The target is a discoidin domain-containing protein from Paenibacillus phytohabitans.

Target sequence: MAGARKLTDNNPSTNWSSVQHGSEAETEWIVLGLGDQKMVGGISLTPRANLSFPKDFSIQSSEDTVNWKDIPNQTYSNYINNGSVQTFNFGSSVKARYIRVLVTKLGKDDMGNYYFQLGEIKATLTGAGANW

Starting minibinder sequence: DDDDYPEERRIPFEPGSPRTREAGRLRRRKGVWRVQLLVPTPETVTLYLFMVPLSEDPEAAARARMAEILAELAAQ

All structures and binding effects here are computed rather than measured, so experiments could show otherwise.

Round 1 introduces D57L, which is predicted to underperform the incumbent, here the starting design. Binder Asp57 lies in a loop and has no persistent contact with the target. With leucine there, the binder can no longer be placed on the target with confidence. Trading a charged loop residue for a hydrophobic one may disturb the binder itself, but the contacts do not explain the loss.

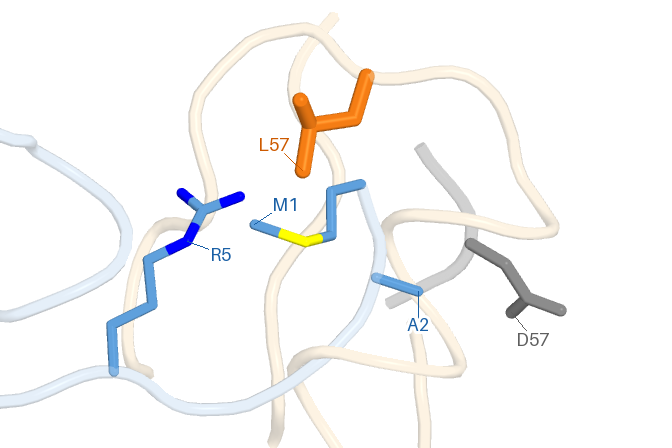
D57L laid onto the earlier pose, with the old side chain in gray, the new one in orange, and target Met1, Ala2 and Arg5 in blue. Only one of the repeated predictions is pictured each time, with dashes for its possible hydrogen bonds; the text goes by what most predictions agree on, which may be fewer bonds.

In round 2, the modelled grip of the E68R variant is looser than the incumbent's. Glu68 belongs to the binder's helix and does not steadily touch the target, yet reversing its charge leaves the binding pose uncertain. An electrostatic cause is possible, although no specific contact points to one.

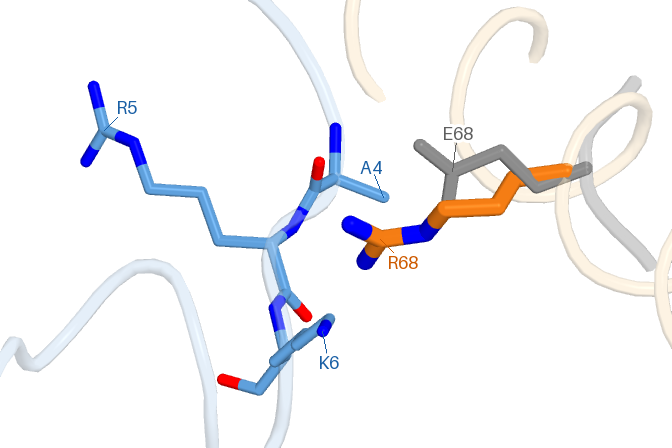
E68R laid onto the earlier pose, with target Ala4, Arg5 and Lys6.

When introduced in round 3, Y5F has essentially no effect on predicted binding, and the incumbent is retained. The change removes the hydroxyl from an aromatic ring in a binder loop. Neither tyrosine nor phenylalanine makes a lasting target contact here, which is consistent with the neutral result.

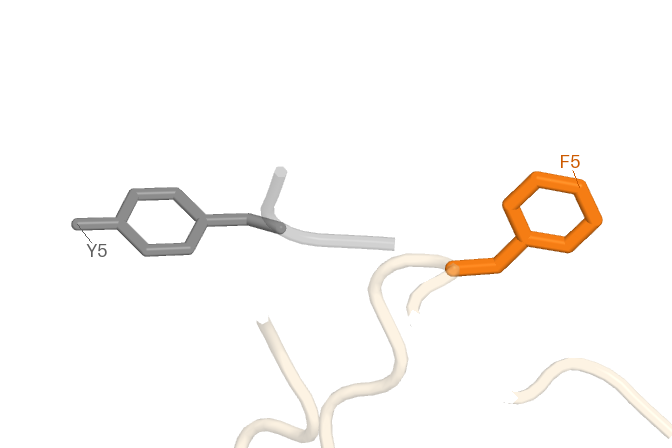
Y5F, with the old binder laid onto the new pose and no target residue near enough to draw.

The round 4 binder, with L49M, is a weaker predicted hit than the incumbent. Leu49, in the binder's fourth strand, rests against target Trp16 and Ile30 and forms a backbone hydrogen bond with target Gly119. The methionine variant has no reliable pose. Since methionine is also hydrophobic, but unbranched and more flexible, this patch seems to select for shape as well as nonpolar character.

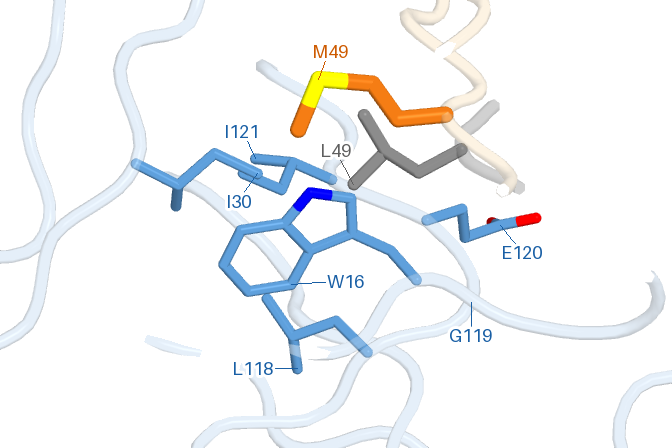
L49M laid onto the earlier pose, with target residues including Trp16, Ile30 and Gly119.

The predicted effect of A61L, in round 5, is weaker binding than the incumbent's. Ala61 sits in the binder's helix without a stable target contact, and the leucine variant is not confidently docked. A larger side chain might crowd its surroundings, but the contacts offer no explanation.

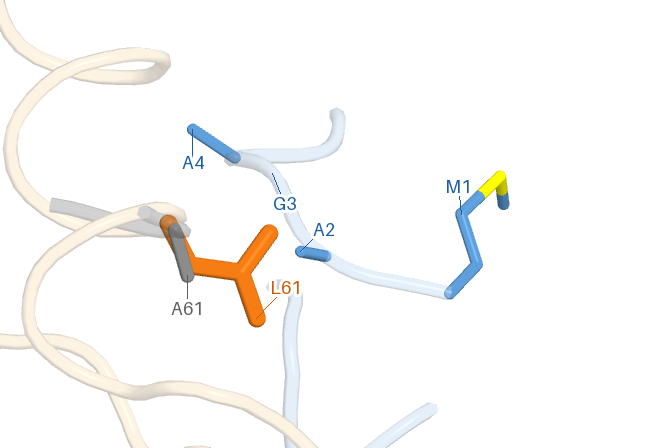
A61L laid onto the earlier pose, with target Met1, Ala2, Gly3 and Ala4.

Round 6 introduces T44A, which is computed to underperform the incumbent. Thr44, in the binder's fourth strand, lies against target Lys122, whereas the alanine variant has no well-defined placement. Threonine branches at its beta carbon, a shape that favors extended strands. Alanine gives up both that branch and the hydroxyl, so it may support the strand less well and offer less surface to the lysine.

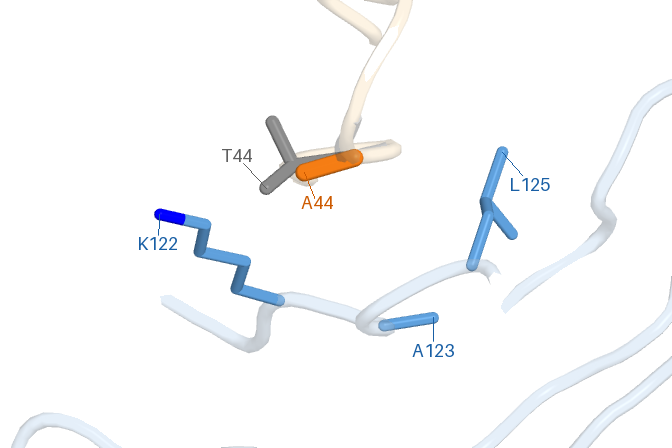
T44A with target Lys122, Ala123 and Leu125.

In round 7, the predicted grip of the P42F variant loosens relative to the incumbent. Binder Pro42 occupies a loop just before the fourth strand and only grazes target Leu125 and Ala128. With phenylalanine, the arrangement of the complex becomes uncertain. Such light contacts explain little, though the proline may help shape the turn into the strand.

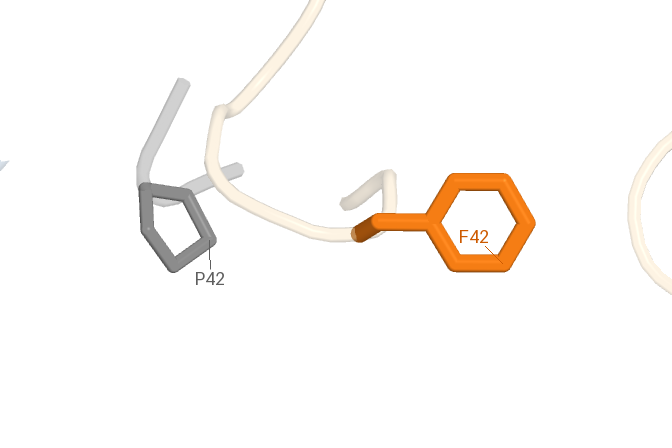
P42F laid onto the earlier pose, with no target residue near enough to draw.

When introduced in round 8, V45K impairs predicted binding compared with the incumbent. Val45, in the binder's fourth strand, nestles against target Leu34 and Leu125 while its backbone hydrogen-bonds to that of target Ala123. No dependable pose emerges for the variant. A long, charged side chain is probably a poor substitute for compact valine against these nonpolar leucines.

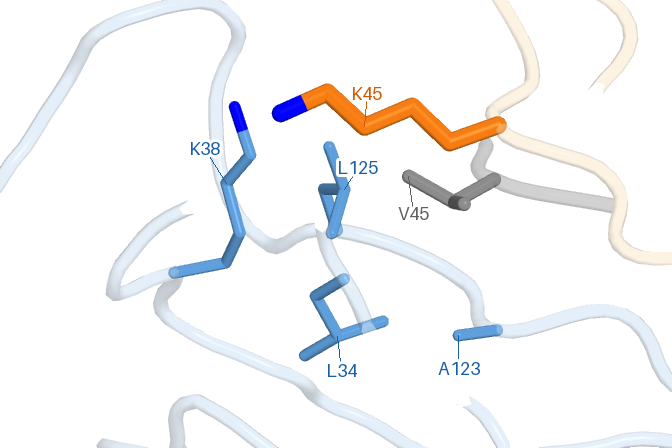
V45K laid onto the earlier pose, with target Leu34, Lys38, Ala123 and Leu125.

The round 9 binder, with L49E, is expected to be a weaker hit than the incumbent. Glutamate replaces the leucine that meets target Trp16 and Ile30, and confidence in the pose is lost. Burying a carboxylate on a nonpolar surface is generally costly. Charge is unlikely to be the only consideration at this position, however, because uncharged methionine also falls short of leucine.

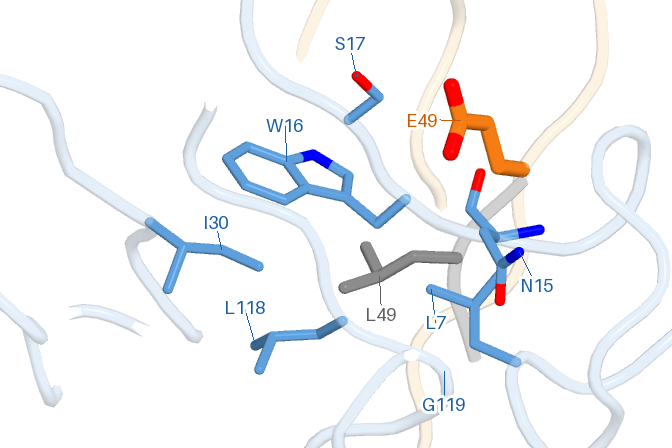
L49E with target residues including Leu7, Trp16, Ile30 and Gly119.

In round 10, the expected effect of A61V is that binding weakens relative to the incumbent. The binder's helical Ala61 has no regular partner on the target, yet valine, like leucine, leaves the docking unresolved. Both replacements are larger than alanine, which suggests limited room at this site, although no target contact confirms it.

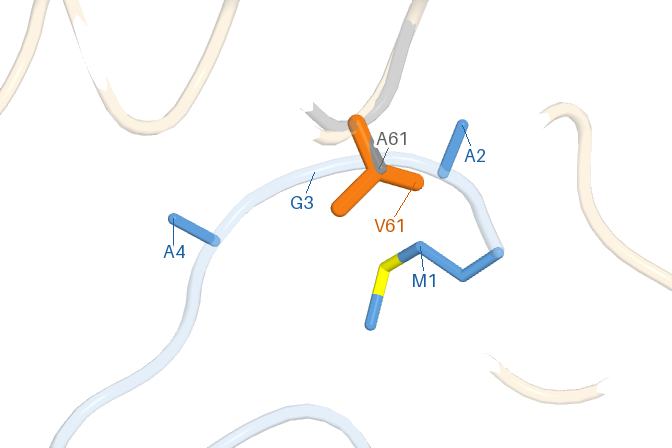
A61V laid onto the earlier pose, with target Met1, Ala2, Gly3 and Ala4.

Round 11 introduces T44D, which underperforms the incumbent in the prediction. Because binder Thr44 touches target Lys122, an aspartate could in principle form a salt bridge, but the variant yields no trustworthy pose in which to see one. Aspartate is a poor strand former, and that cost may outweigh any attraction to the lysine.

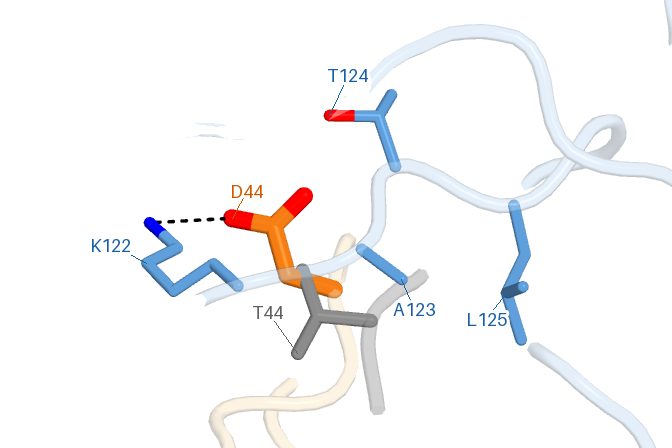
T44D with target Lys122, Ala123, Thr124 and Leu125.

In round 12, the Y48P variant has a looser computed grip than the incumbent. Binder Tyr48 leans on target Glu120, and its neighbors in the fourth strand pair with the backbone of target Ile121 and Gly119. The proline variant cannot be positioned reliably. Proline removes the aromatic surface, lacks a backbone NH and restricts the chain's geometry, so it plausibly disrupts both the packing and the strand.

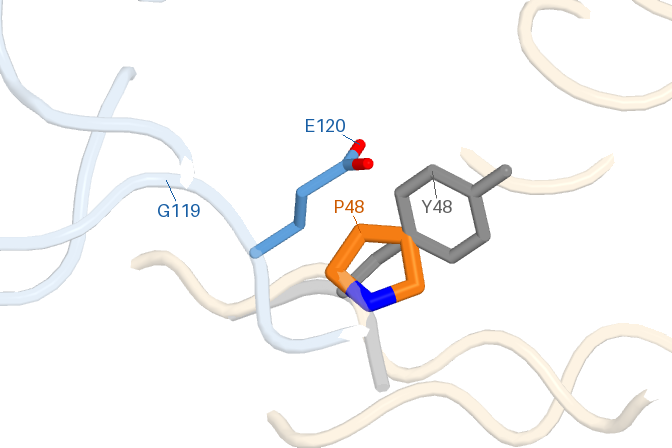
Y48P laid onto the earlier pose, with target Gly119 and Glu120.

When introduced into the incumbent in round 13, T44M impairs modelled binding. The contact between binder Thr44 and target Lys122 again gives way to an uncertain pose. Small, acidic and long hydrophobic replacements have now all done worse. Each lacks threonine's beta branch and hydroxyl, so either feature, or both, may be what the position needs.

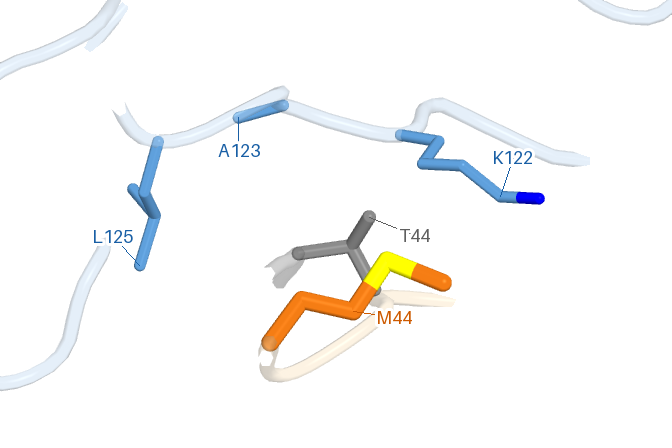
T44M laid onto the earlier pose, with target Lys122, Ala123 and Leu125.

The round 14 binder, with T46N, is a weaker computed hit than the incumbent. Thr46, in the binder's fourth strand, sits against target Glu120 and Lys122, while the asparagine variant has no clear binding mode. Asparagine is polar and similar in size but less suited to strands, suggesting that polarity alone is not enough beside these charged residues.

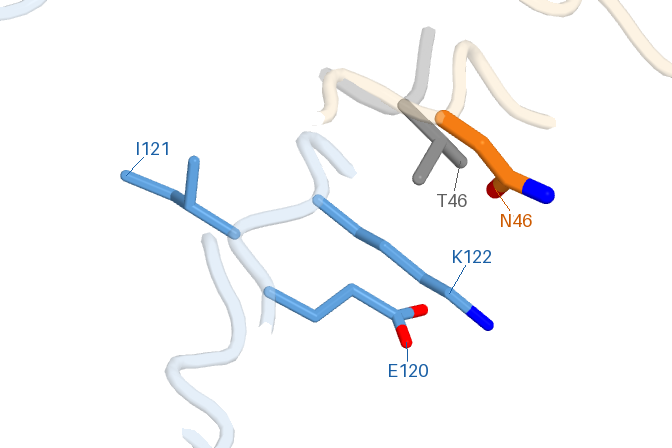
T46N with target Glu120, Ile121 and Lys122.

The predicted effect of V45M, in round 15, is that binding gets weaker, and the starting design remains the incumbent. Methionine preserves the nonpolar character of the valine that contacts target Leu34 and Leu125, but the variant lacks a convincing pose. Together with the lysine result, this suggests that binder position 45 prefers a short, beta-branched side chain to a long one, charged or not.

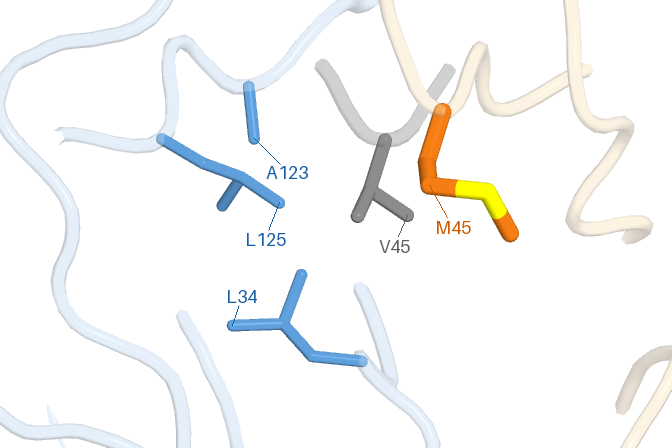
V45M with target Leu34, Ala123 and Leu125.

Round 16 introduces P40S, which is predicted to outperform the incumbent by a wide margin and is carried forward. Pro40, in the binder's third strand, has no sustained target contact, and Ser40 only brushes target Trp132. The binder shifts on the target, however, and its Arg21 comes to rest against that tryptophan. Meanwhile, binder Arg34 loses its packing with target Trp16, binder Leu47 with target Leu32, and binder Leu49 with target Ile30.

The serine's own contact seems too light to explain so large a gain. Replacing proline restores a backbone NH and frees the chain, which may let the third strand relax and the binder settle into a better overall fit despite the lost contacts.

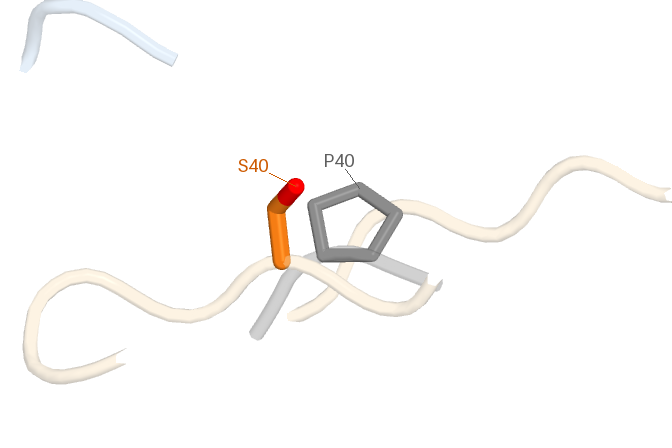
P40S, with no target residue near enough to draw.

In round 17, adding R34E greatly tightens the predicted grip, and P40S/R34E becomes the incumbent. Arg34, in the binder's third strand, no longer holds a steady target contact in the P40S design. Glu34 both lies against target Trp16 and hydrogen-bonds to it. A carboxylate can accept a hydrogen bond from the indole NH of tryptophan, whereas the arginine side chain is a donor, so glutamate is plausibly the better partner. The pose shifts again, and binder Arg29 gains a hydrogen bond to the backbone of target Ser17. The improvement may reflect both the direct contact and this repositioning.

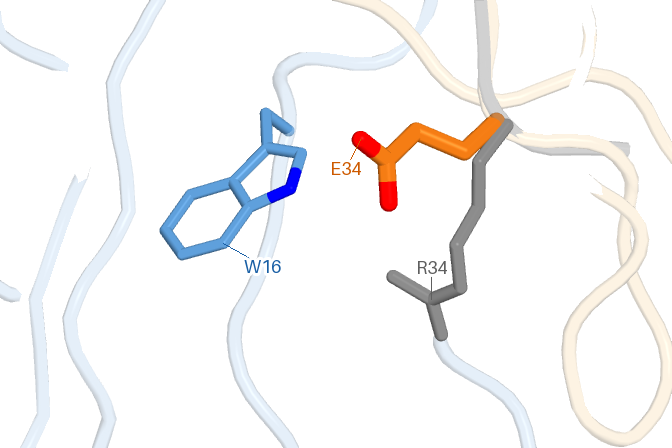
R34E with target Trp16, the old binder laid onto the new pose.

When introduced into this incumbent in round 18, R19V impairs predicted binding and is not kept. Arg19, in a binder loop, makes glancing contact with target Trp132, while Val19 has no consistent contact with the target. Arginine's reach and flat guanidinium group suit an aromatic partner, and valine may simply be too short. The original contact is so faint that this is at most a partial explanation.

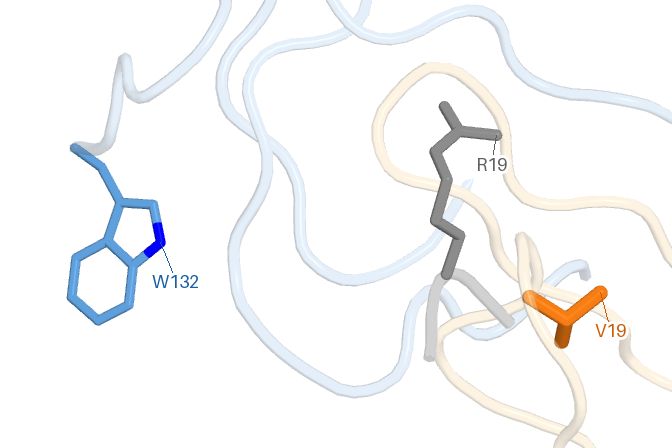
R19V with target Trp132.

The best design overall is P40S/R34E, which has a confidently modelled interface and is predicted to bind far better than the starting design.

Final sequence: DDDDYPEERRIPFEPGSPRTREAGRLRRRKGVWEVQLLVSTPETVTLYLFMVPLSEDPEAAARARMAEILAELAAQ

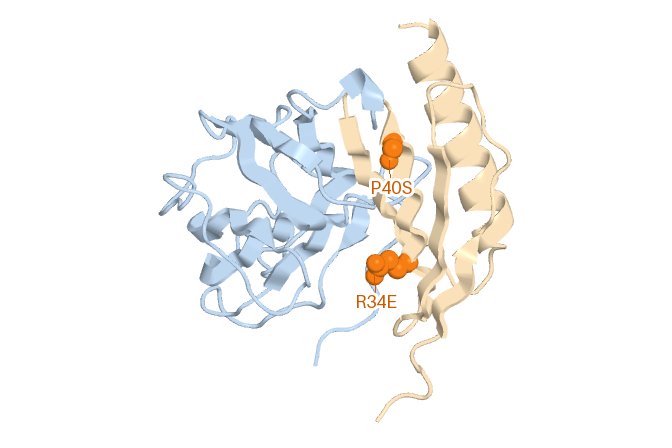
The whole final complex, with the target in pale blue, the binder in pale orange, and the side chains changed by P40S/R34E as orange spheres.

The predictions favor a binder that lays a strand alongside the target strand running through Gly119 to Leu125. Backbone hydrogen bonds join binder Glu43, Val45, Leu47 and Leu49 to target Leu125, Ala123, Ile121 and Gly119, respectively. Binder Met51 extends this pairing to target Thr14 and also contacts target Trp16 and Ser17. Although these bonds involve only the backbone, the side chains appear to matter. The favored binder residues are compact Val45 against target Leu34 and Leu125, branched, nonpolar Leu49 against target Trp16, and strand-forming Thr44, Thr46 and Tyr48 along target Lys122 and Glu120.

Beyond this strand, the predictions favor engaging target Trp16 and Trp132. Serine in place of proline at binder position 40 gives a pose that brings binder Arg21 onto target Trp132, which binder Pro42 also contacts in the final design. A hydrogen-bond acceptor, glutamate, at binder position 34 suits target Trp16, though it is tested only alongside Ser40. Binder Arg29 adds a hydrogen bond to target Ser17, and nonpolar binder Val32 and Pro53 cover target Leu7.

In the binder, the predictions argue against proline at strand positions 40 and 48, charged residues or methionine at 45 and 49, and giving up threonine at 44 and 46. They also favor retaining Arg19, Pro42, Asp57, Ala61 and Glu68, since the replacements tried there weaken predicted binding even though these residues make little or no steady contact with the target.